Interviewer: The target is a carrier domain-containing protein from Streptosporangiales: MAQPGSFTLDDLKEVMRACAGVTDSVDLDSDIADITFTDLGYDSLAVLEMAAKLQNHLGVVIPDDVAEQLPTPRALAEYVNVRLAA

The starting nanobody, numbered sequentially, is: EVQLVESGGGLVQPGGSLTLSCAASGFTILPYIMAWYRQAPGKKRELVAGVLVGGRTFYMDSVKGRFTISRDNAKNSVYLQMNSLRAEDTAVYYCAALLSGSTYRIYWGQGTLVTVSS

Predicted structure:
Amino acid sequence: MAQPGSFTLDDLKEVMRACAGVTDSVDLDSDIADITFTDLGYDSLAVLEMAAKLQNHLGVVIPDDVAEQLPTPRALAEYVNVRLAA
Amino acid sequence: EVQLVESGGGLVQPGGSLTLSCAASGFTILPYIMAWYRQAPGKKRELVAGVLVGGRTFYMDSVKGRFTISRDNAKNSVYLQMNSLRAEDTAVYYCAALLSGSTYRIYWGQGTLVTVSS
């Protein structure tokens, strides 16, 4: 995660694996970029945990309504990159 | 050559409105995340709003409900509608293009000044 201007979907998947809500029935190694966190088995608390981990590790501010504004892995990963560019 | 050129900045009274435009040349914005940042005097540059390749938008809490970002891929342009302007919105506003995916190339505009003052 130390490369300039990059935060990949694979980086986000590692954060997702560390959060509550992941079950054995969800294959995070498949094409999940446009599946909502809810459909992947993450409730609102799990998304908030995910946001907190990102803020602590990367120093980026995540919107209070992250689940509403950035509901898919692609959207969240792209947002992180937009924040890191600042 | 690749350029992003912002326009539409100016002096406006509190509560007023302003529309910023960002025109891209030398590349197509279609595969890029487009975003507006701002930098107030003596402060670090901060994100204001973004629009993803698929059209999904997001806003920082300080501007949500007041600002609207949009993209027009056919005109190769991005816009920021700013309503209910406040003194704290005074800044140089920058347009940026970020390539989605595994390669993160960033193009920056030169900025347009917005001053909100009575």
């Amino acid at each position: 995660m130390a490369q300039p201007g990059s935060f990949t979907l694979d980086d986000l998947k590692e954060v997702m694996r560390a959060c509550a809500g992941v079950t054995d029935s969800v294959d995070l190694d498949s094409d999940i970029a446009d599946i909502t966190f809810t459909d992947l088995g993450y409730d609102s608390l799990a998304v908030l945990e995910m946001a907190a981990k990102l803020q602590n590790h990367l120093g980026v501010v995540i919107p209070d309504d992250v689940a509403e504004q950035l509901p898919t892995p692609r959207a969240l990963a792209e947002y992180v990159n937009v924040r890191l560019a600042a | 050559e690749v350029q992003l050129v912002e326009s539409g900045g100016g002096l406006v009274q509190p509560g007023g409105s302003l529309t910023l435009s960002c025109a891209a040349s030398g590349f197509t914005i279609l595969p890029y995340i487009m975003a507006w940042y701002r930098q107030a005097p003596g402060k670090k540059r901060e994100l204001v709003a973004g629009v993803l390749v698929g059209g999904r938008t997001f806003y920082m809490d300080s501007v949500k409900g007041r600002f609207t970002i949009s993209r027009d891929n056919a005109k190769n342009s991005v816009y920021l509608q700013m309503n209910s302007l406040r003194a704290e919105d005074t800044a140089v506003y920058y347009c940026a293009a970020l390539l989605s995916g595994s390669t993160y190339r960033i193009y920056w505009g030169q900025g347009t000044l917005v001053t909100v003052s009575s």

Designer: All structures and outcomes here are computed rather than measured, and real binding may differ.

Interviewer: The first step puts aspartate in place of the binder's Leu52, which rests against target Ala75 and Glu78 from CDR2. Does binding go down?

Designer: Yes, predicted binding falls sharply, and no reliable pose emerges. A negative charge beside Glu78 is probably repelled. The start remains our reference.

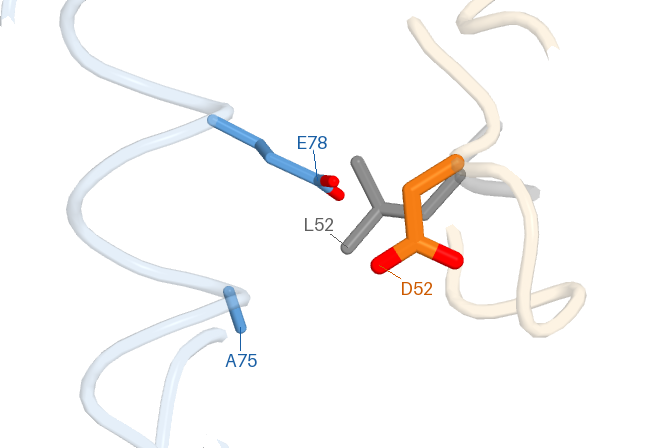
Aspartate (orange) in place of Leu52 (gray), overlaid on the earlier pose, with target Ala75 and Glu78 (blue). Here and below, any dashes link polar atoms that lie close in one sampled model; some don't hold up in repeat predictions, and the text doesn't count them.

Interviewer: In CDR2, Phe58 touches target Leu70, Tyr79 and Val82. Is complex formation favoured or disfavoured by isoleucine in its place?

Designer: Disfavoured in the prediction, with the pose uncertain. In this setting, the smaller side chain may cover too little of that hydrophobic patch.

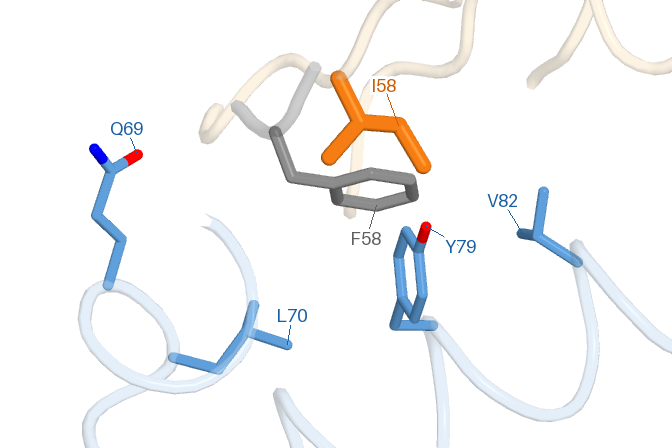
Isoleucine in place of Phe58, with target Leu70, Tyr79 and Val82.

Interviewer: Arg56, in the same loop, lies against target Pro71. Is binding gained or reduced with isoleucine there?

Designer: Predicted binding is gained, and this becomes the reference. Isoleucine still meets Pro71, though some neighbouring contacts disappear. A compact, uncharged side chain plausibly suits that nonpolar surface.

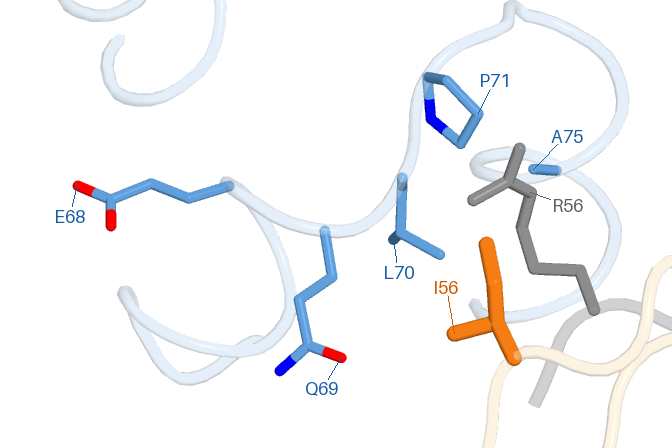
Isoleucine in place of Arg56, with target Leu70 and Pro71.

Interviewer: Leu30 in CDR1 has no lasting contact, and Val53 in CDR2 grazes target Glu78. Would serine in place of both be a step backward?

Designer: No, a predicted step forward, and both are kept. Ser30 stays free, while Ser53 hydrogen-bonds to Glu78 through backbone and side chain. Those bonds may help, but neither edit is tested alone.

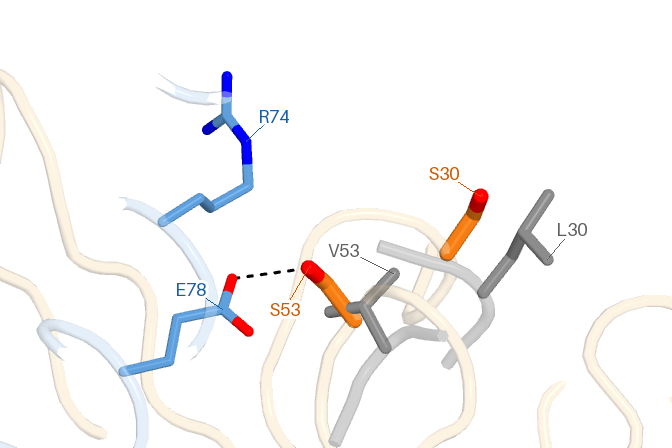
Serines in place of Leu30 and Val53, with target Arg74 and Glu78.

Interviewer: Next comes valine in place of that hydrogen-bonding Ser53, with leucine in place of CDR3's Ser100, which touches target Asn81. Does binding drop?

Designer: No, predicted binding stays level, so the reference stands. The bonds vanish, but both new residues lean on target Glu78, and Leu100 also meets Asn81. Added packing may offset the loss.

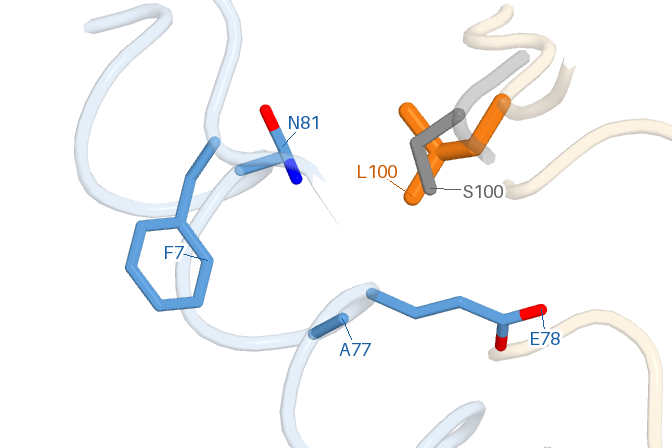
Leucine in place of Ser100, with target Glu78 and Asn81.

Interviewer: Take arginine in place of Ser53, the partner of target Glu78, and asparagine in place of Gly54, which has no stable partner. Is the complex favoured?

Designer: It is computed to be disfavoured. Arg53 forms a salt bridge with Glu78 but approaches target Arg74. That repulsion, or losing glycine's flexibility, could be responsible.

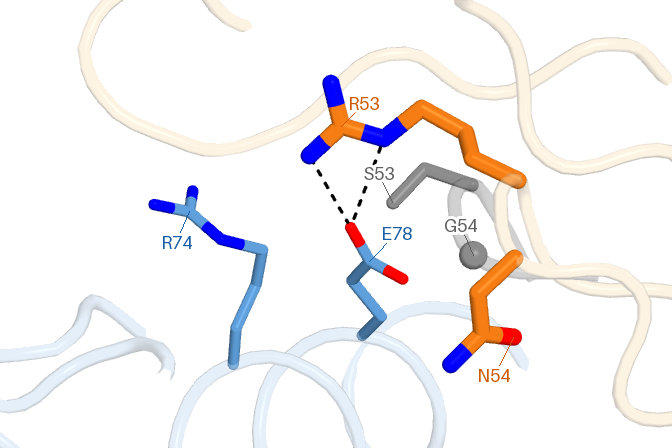
Arginine and asparagine in place of Ser53 and Gly54, with target Arg74 and Glu78.

Interviewer: Gly101 in CDR3 just brushes target Thr8 and Leu9. Is binding gained or reduced with leucine in its place?

Designer: Neither; predicted binding is unchanged, and glycine stays. Leucine reaches target Arg74 and Ala77, to no evident benefit.

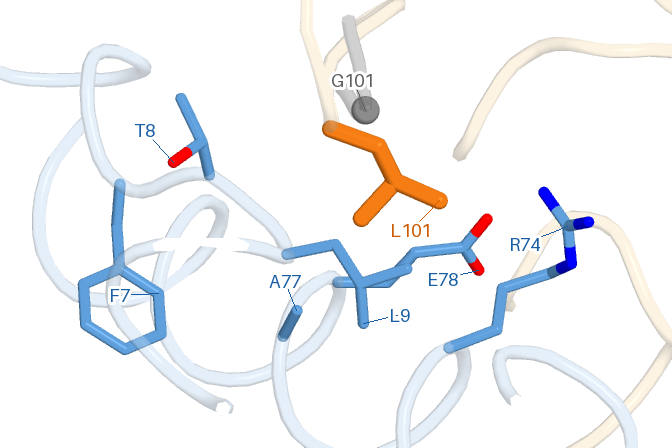
Leucine in place of Gly101, with target Thr8, Leu9, Arg74 and Ala77.

Interviewer: Tyr104 in CDR3 contacts target Gln3, Ser6 and Asn81. Would leucine in its place set the binder back?

Designer: No, the prediction is more like standing still. Leucine retains Ser6 and Asn81, suggesting the ring is dispensable, but the edit is not kept.

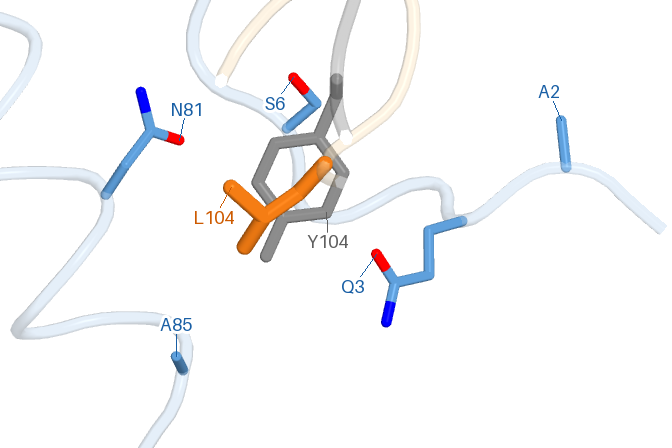
Leucine in place of Tyr104, with target Gln3, Ser6 and Asn81.

Interviewer: With asparagine in place of Leu52, which sits against target Ala75 and Glu78, does binding go down?

Designer: Yes, predicted binding drops steeply. Asparagine hydrogen-bonds to Glu78, but the Ala75 contact goes, as do binder Ser53's bonds. Even without a charge, a polar residue seems a poor substitute for leucine.

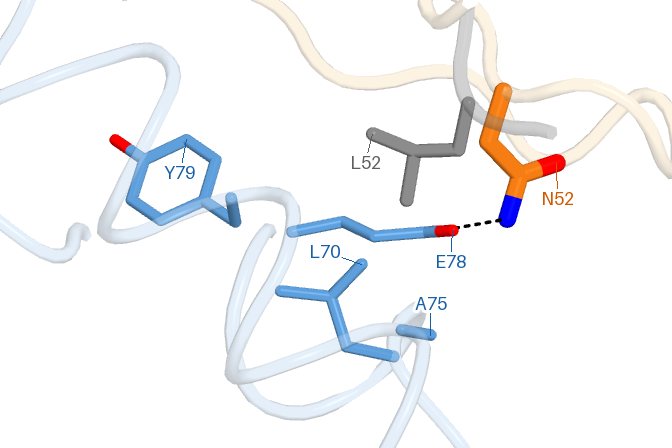
Asparagine in place of Leu52, with target Ala75 and Glu78.

Interviewer: Is association favoured or disfavoured by phenylalanine in place of Tyr104, next to target Gln3, Ser6 and Asn81?

Designer: Neither, as modelled, so tyrosine remains. The ring moves to target Pro4 and Gly5, and the hydroxyl appears to matter little.

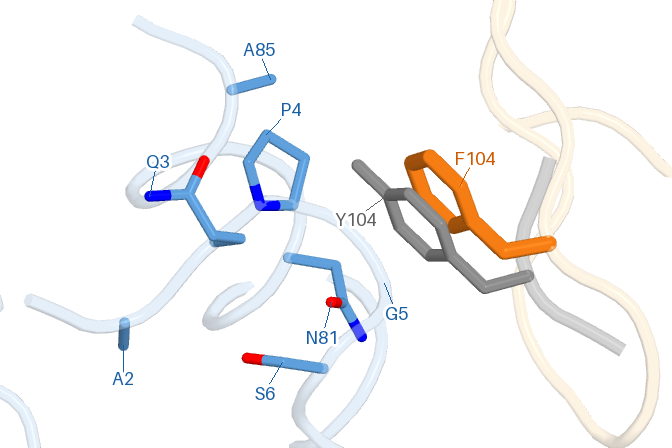
Phenylalanine in place of Tyr104, with target Pro4, Gly5, Ser6 and Asn81.

Interviewer: Ile33 in CDR1 touches Glu78 and Val82 on a target helix. Is binding gained or reduced with alanine in its place?

Designer: Gained, by prediction, giving a new reference. Alanine touches only Glu78, while binder Leu98 picks up target Glu78 and Asn81. Less bulk may let CDR3 settle against the helix.

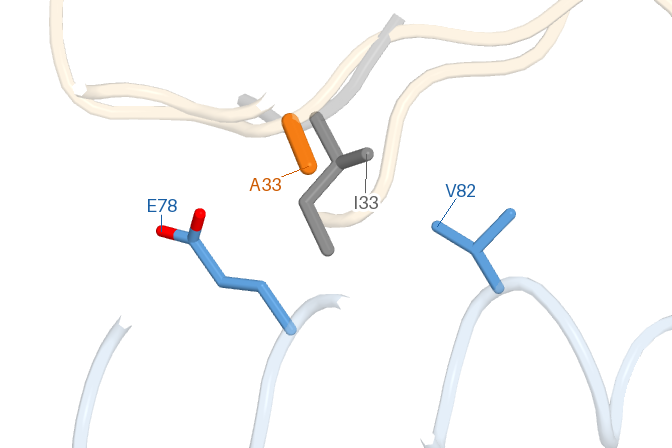
Alanine in place of Ile33, with target Glu78 and Val82.

Interviewer: Consider valine in place of that Ala33, plus leucine in place of CDR3's Ile106, which meets target Ala85. A step backward?

Designer: Yes, expected binding worsens greatly. Val33 touches target Glu78 and Val82, and Leu106 still meets Ala85. Renewed crowding at 33 is plausible, but the edits cannot be separated.

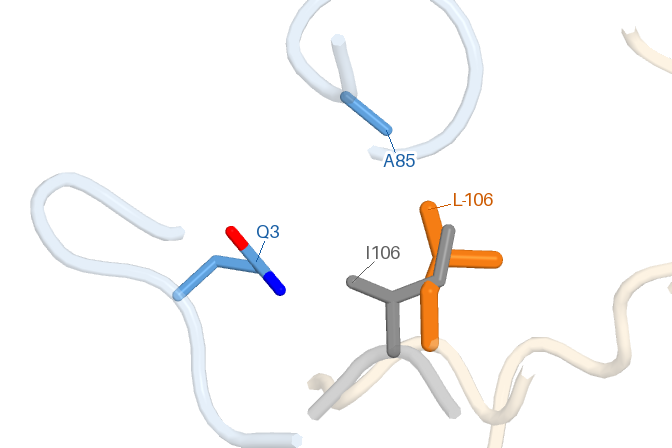
Leucine in place of Ile106, with target Gln3 and Ala85.

Interviewer: Now isoleucine goes in place of Phe58, which contacts target Tyr79 and Val82, and tyrosine in place of CDR3's Ser102, which skims target Thr8. Does binding fall?

Designer: No, predicted binding rises instead, and both enter the reference. The pose shifts, with Ile58 retaining Tyr79. Tyr102 lies against target Leu9, Asp10, Lys13 and Asp31, hydrogen-bonding to Asp31 and the Ile32 backbone. Since isoleucine alone hurts earlier, tyrosine's ring and hydroxyl may drive the gain, though that comparison involves a different background.

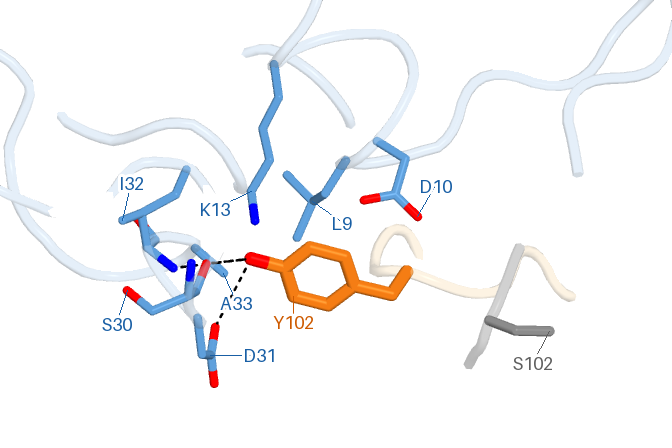
Tyrosine in place of Ser102, the old binder overlaid on the new pose, with target Leu9, Asp10, Lys13, Asp31 and Ile32.

Interviewer: Leu98 in CDR3 rests on target Asn81 and Val82. Does tyrosine in its place favour the complex?

Designer: It strongly disfavours it in the prediction. Tyrosine additionally reaches target Ala85, but binder Ser100 loses target Ala77, Glu78 and its bond to Asn81. The ring may wedge the loop away.

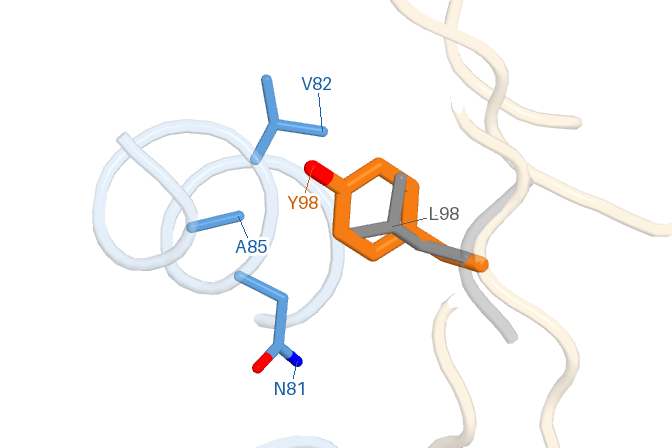
Tyrosine in place of Leu98, with target Asn81, Val82 and Ala85.

Interviewer: Binder Gly101 now shares a backbone hydrogen bond with target Leu9. Is binding gained or reduced with glutamine there?

Designer: Reduced, as computed. Glutamine keeps that bond and adds one to target Arg74, but binder Ser100 and Tyr102 each lose contacts. Although leucine is tolerated earlier, the shifted loop may accommodate a side chain less easily.

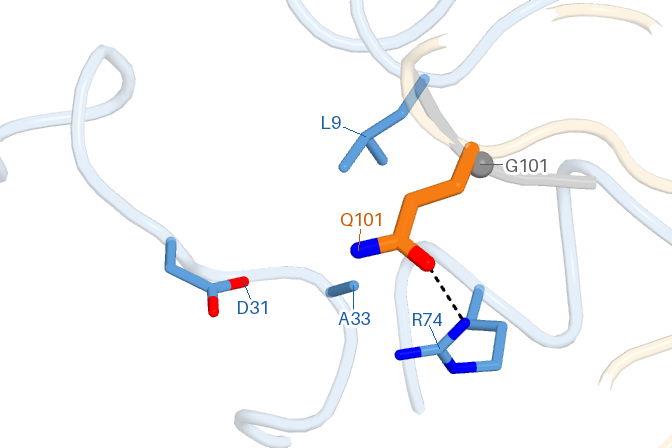
Glutamine in place of Gly101, with target Leu9 and Arg74.

Interviewer: Would tyrosine in place of Ile56, now against target Leu70, be a step backward?

Designer: No, a predicted standstill, so isoleucine stays. Tyrosine spans target Gln69, Leu70 and Tyr79; the contacts don't explain why wider coverage brings nothing.

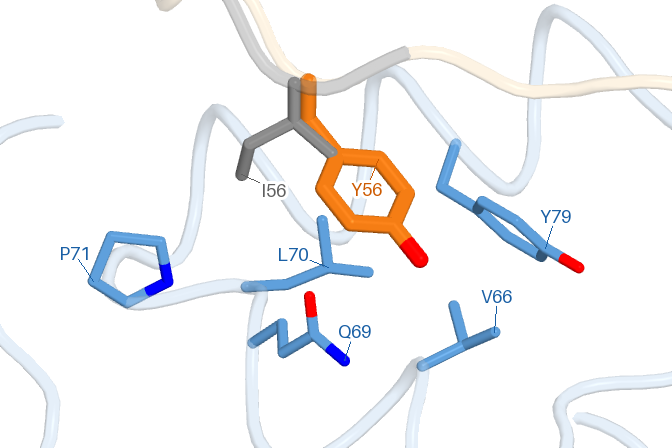
Tyrosine in place of Ile56, with target Gln69, Leu70 and Tyr79.

Interviewer: Lysine goes in place of Leu52, beside target Glu78, and threonine in place of Tyr104, beside target Ser6 and Asn81. Does binding decline?

Designer: Yes, predicted binding declines severely, leaving no dependable pose. Earlier single edits point to losing Leu52 as the likelier cause, though threonine may contribute.

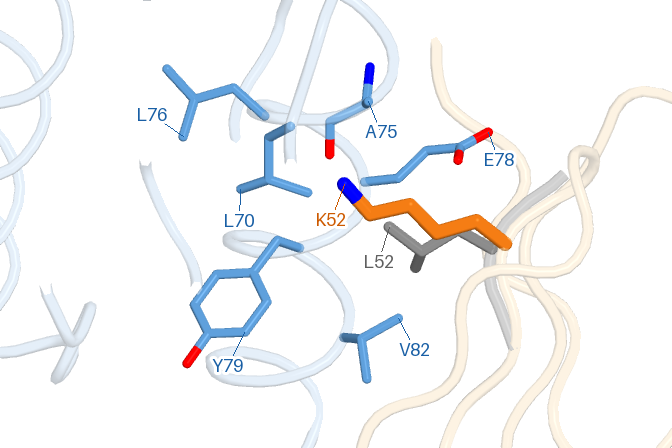
Lysine in place of Leu52, overlaid on the earlier pose, with target Ala75 and Glu78.

Interviewer: Is complex formation favoured or disfavoured by histidine in place of Ser53, which hydrogen-bonds to target Glu78?

Designer: Neither; modelled formation is unaffected, and serine stays. Histidine also touches target Arg74 and preserves the Glu78 bonds, which may explain the tolerance.

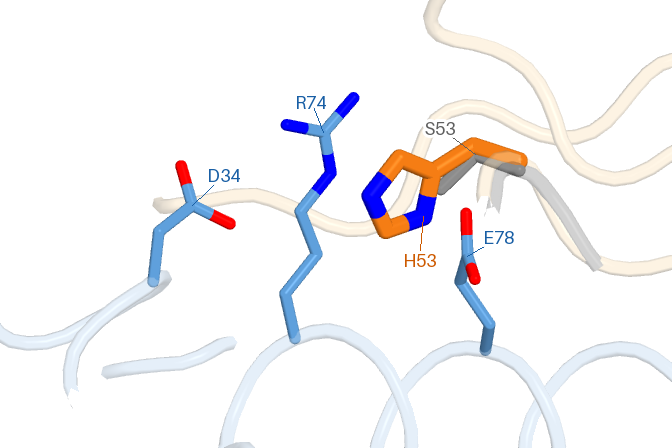
Histidine in place of Ser53, with target Arg74 and Glu78.

Interviewer: Which design ranks best overall?

Designer: The one carrying Ser30, Ala33, Ser53, Ile56, Ile58 and Tyr102. It has a confidently modelled interface and is predicted to bind far better than the start: EVQLVESGGGLVQPGGSLTLSCAASGFTISPYAMAWYRQAPGKKRELVAGVLSGGITIYMDSVKGRFTISRDNAKNSVYLQMNSLRAEDTAVYYCAALLSGYTYRIYWGQGTLVTVSS

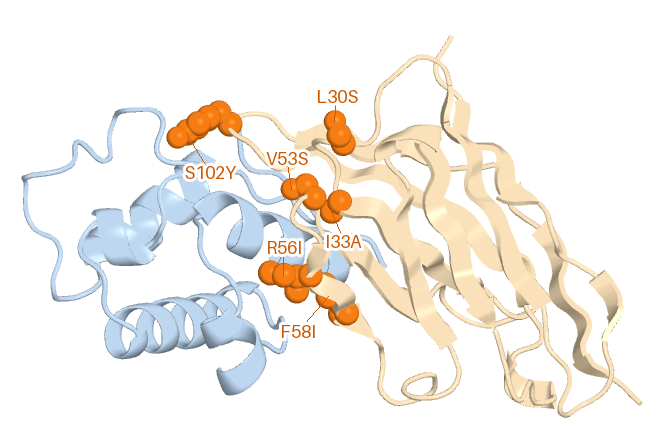
The final complex, with the target pale blue, the binder pale orange and side chains differing from the start as orange spheres.

Interviewer: What does this target want from a binder?

Designer: The predictions favour a snug fit along the target helix bearing Glu78, Asn81 and Val82. On the binder, that means leucine at 52 and 98, a small residue at 33, and perhaps a hydrogen-bond donor at 53. They also favour hydrophobic residues at 56 and 58, facing target Leu70 and Tyr79, and binder Gly101 and Tyr102 reaching toward target Leu9 and Asp31. Binder position 104 accepts leucine or either aromatic tried. They argue against polar or charged residues at 52, tyrosine at 98 and glutamine at 101, and against assuming that an added contact helps when neighbouring ones are lost.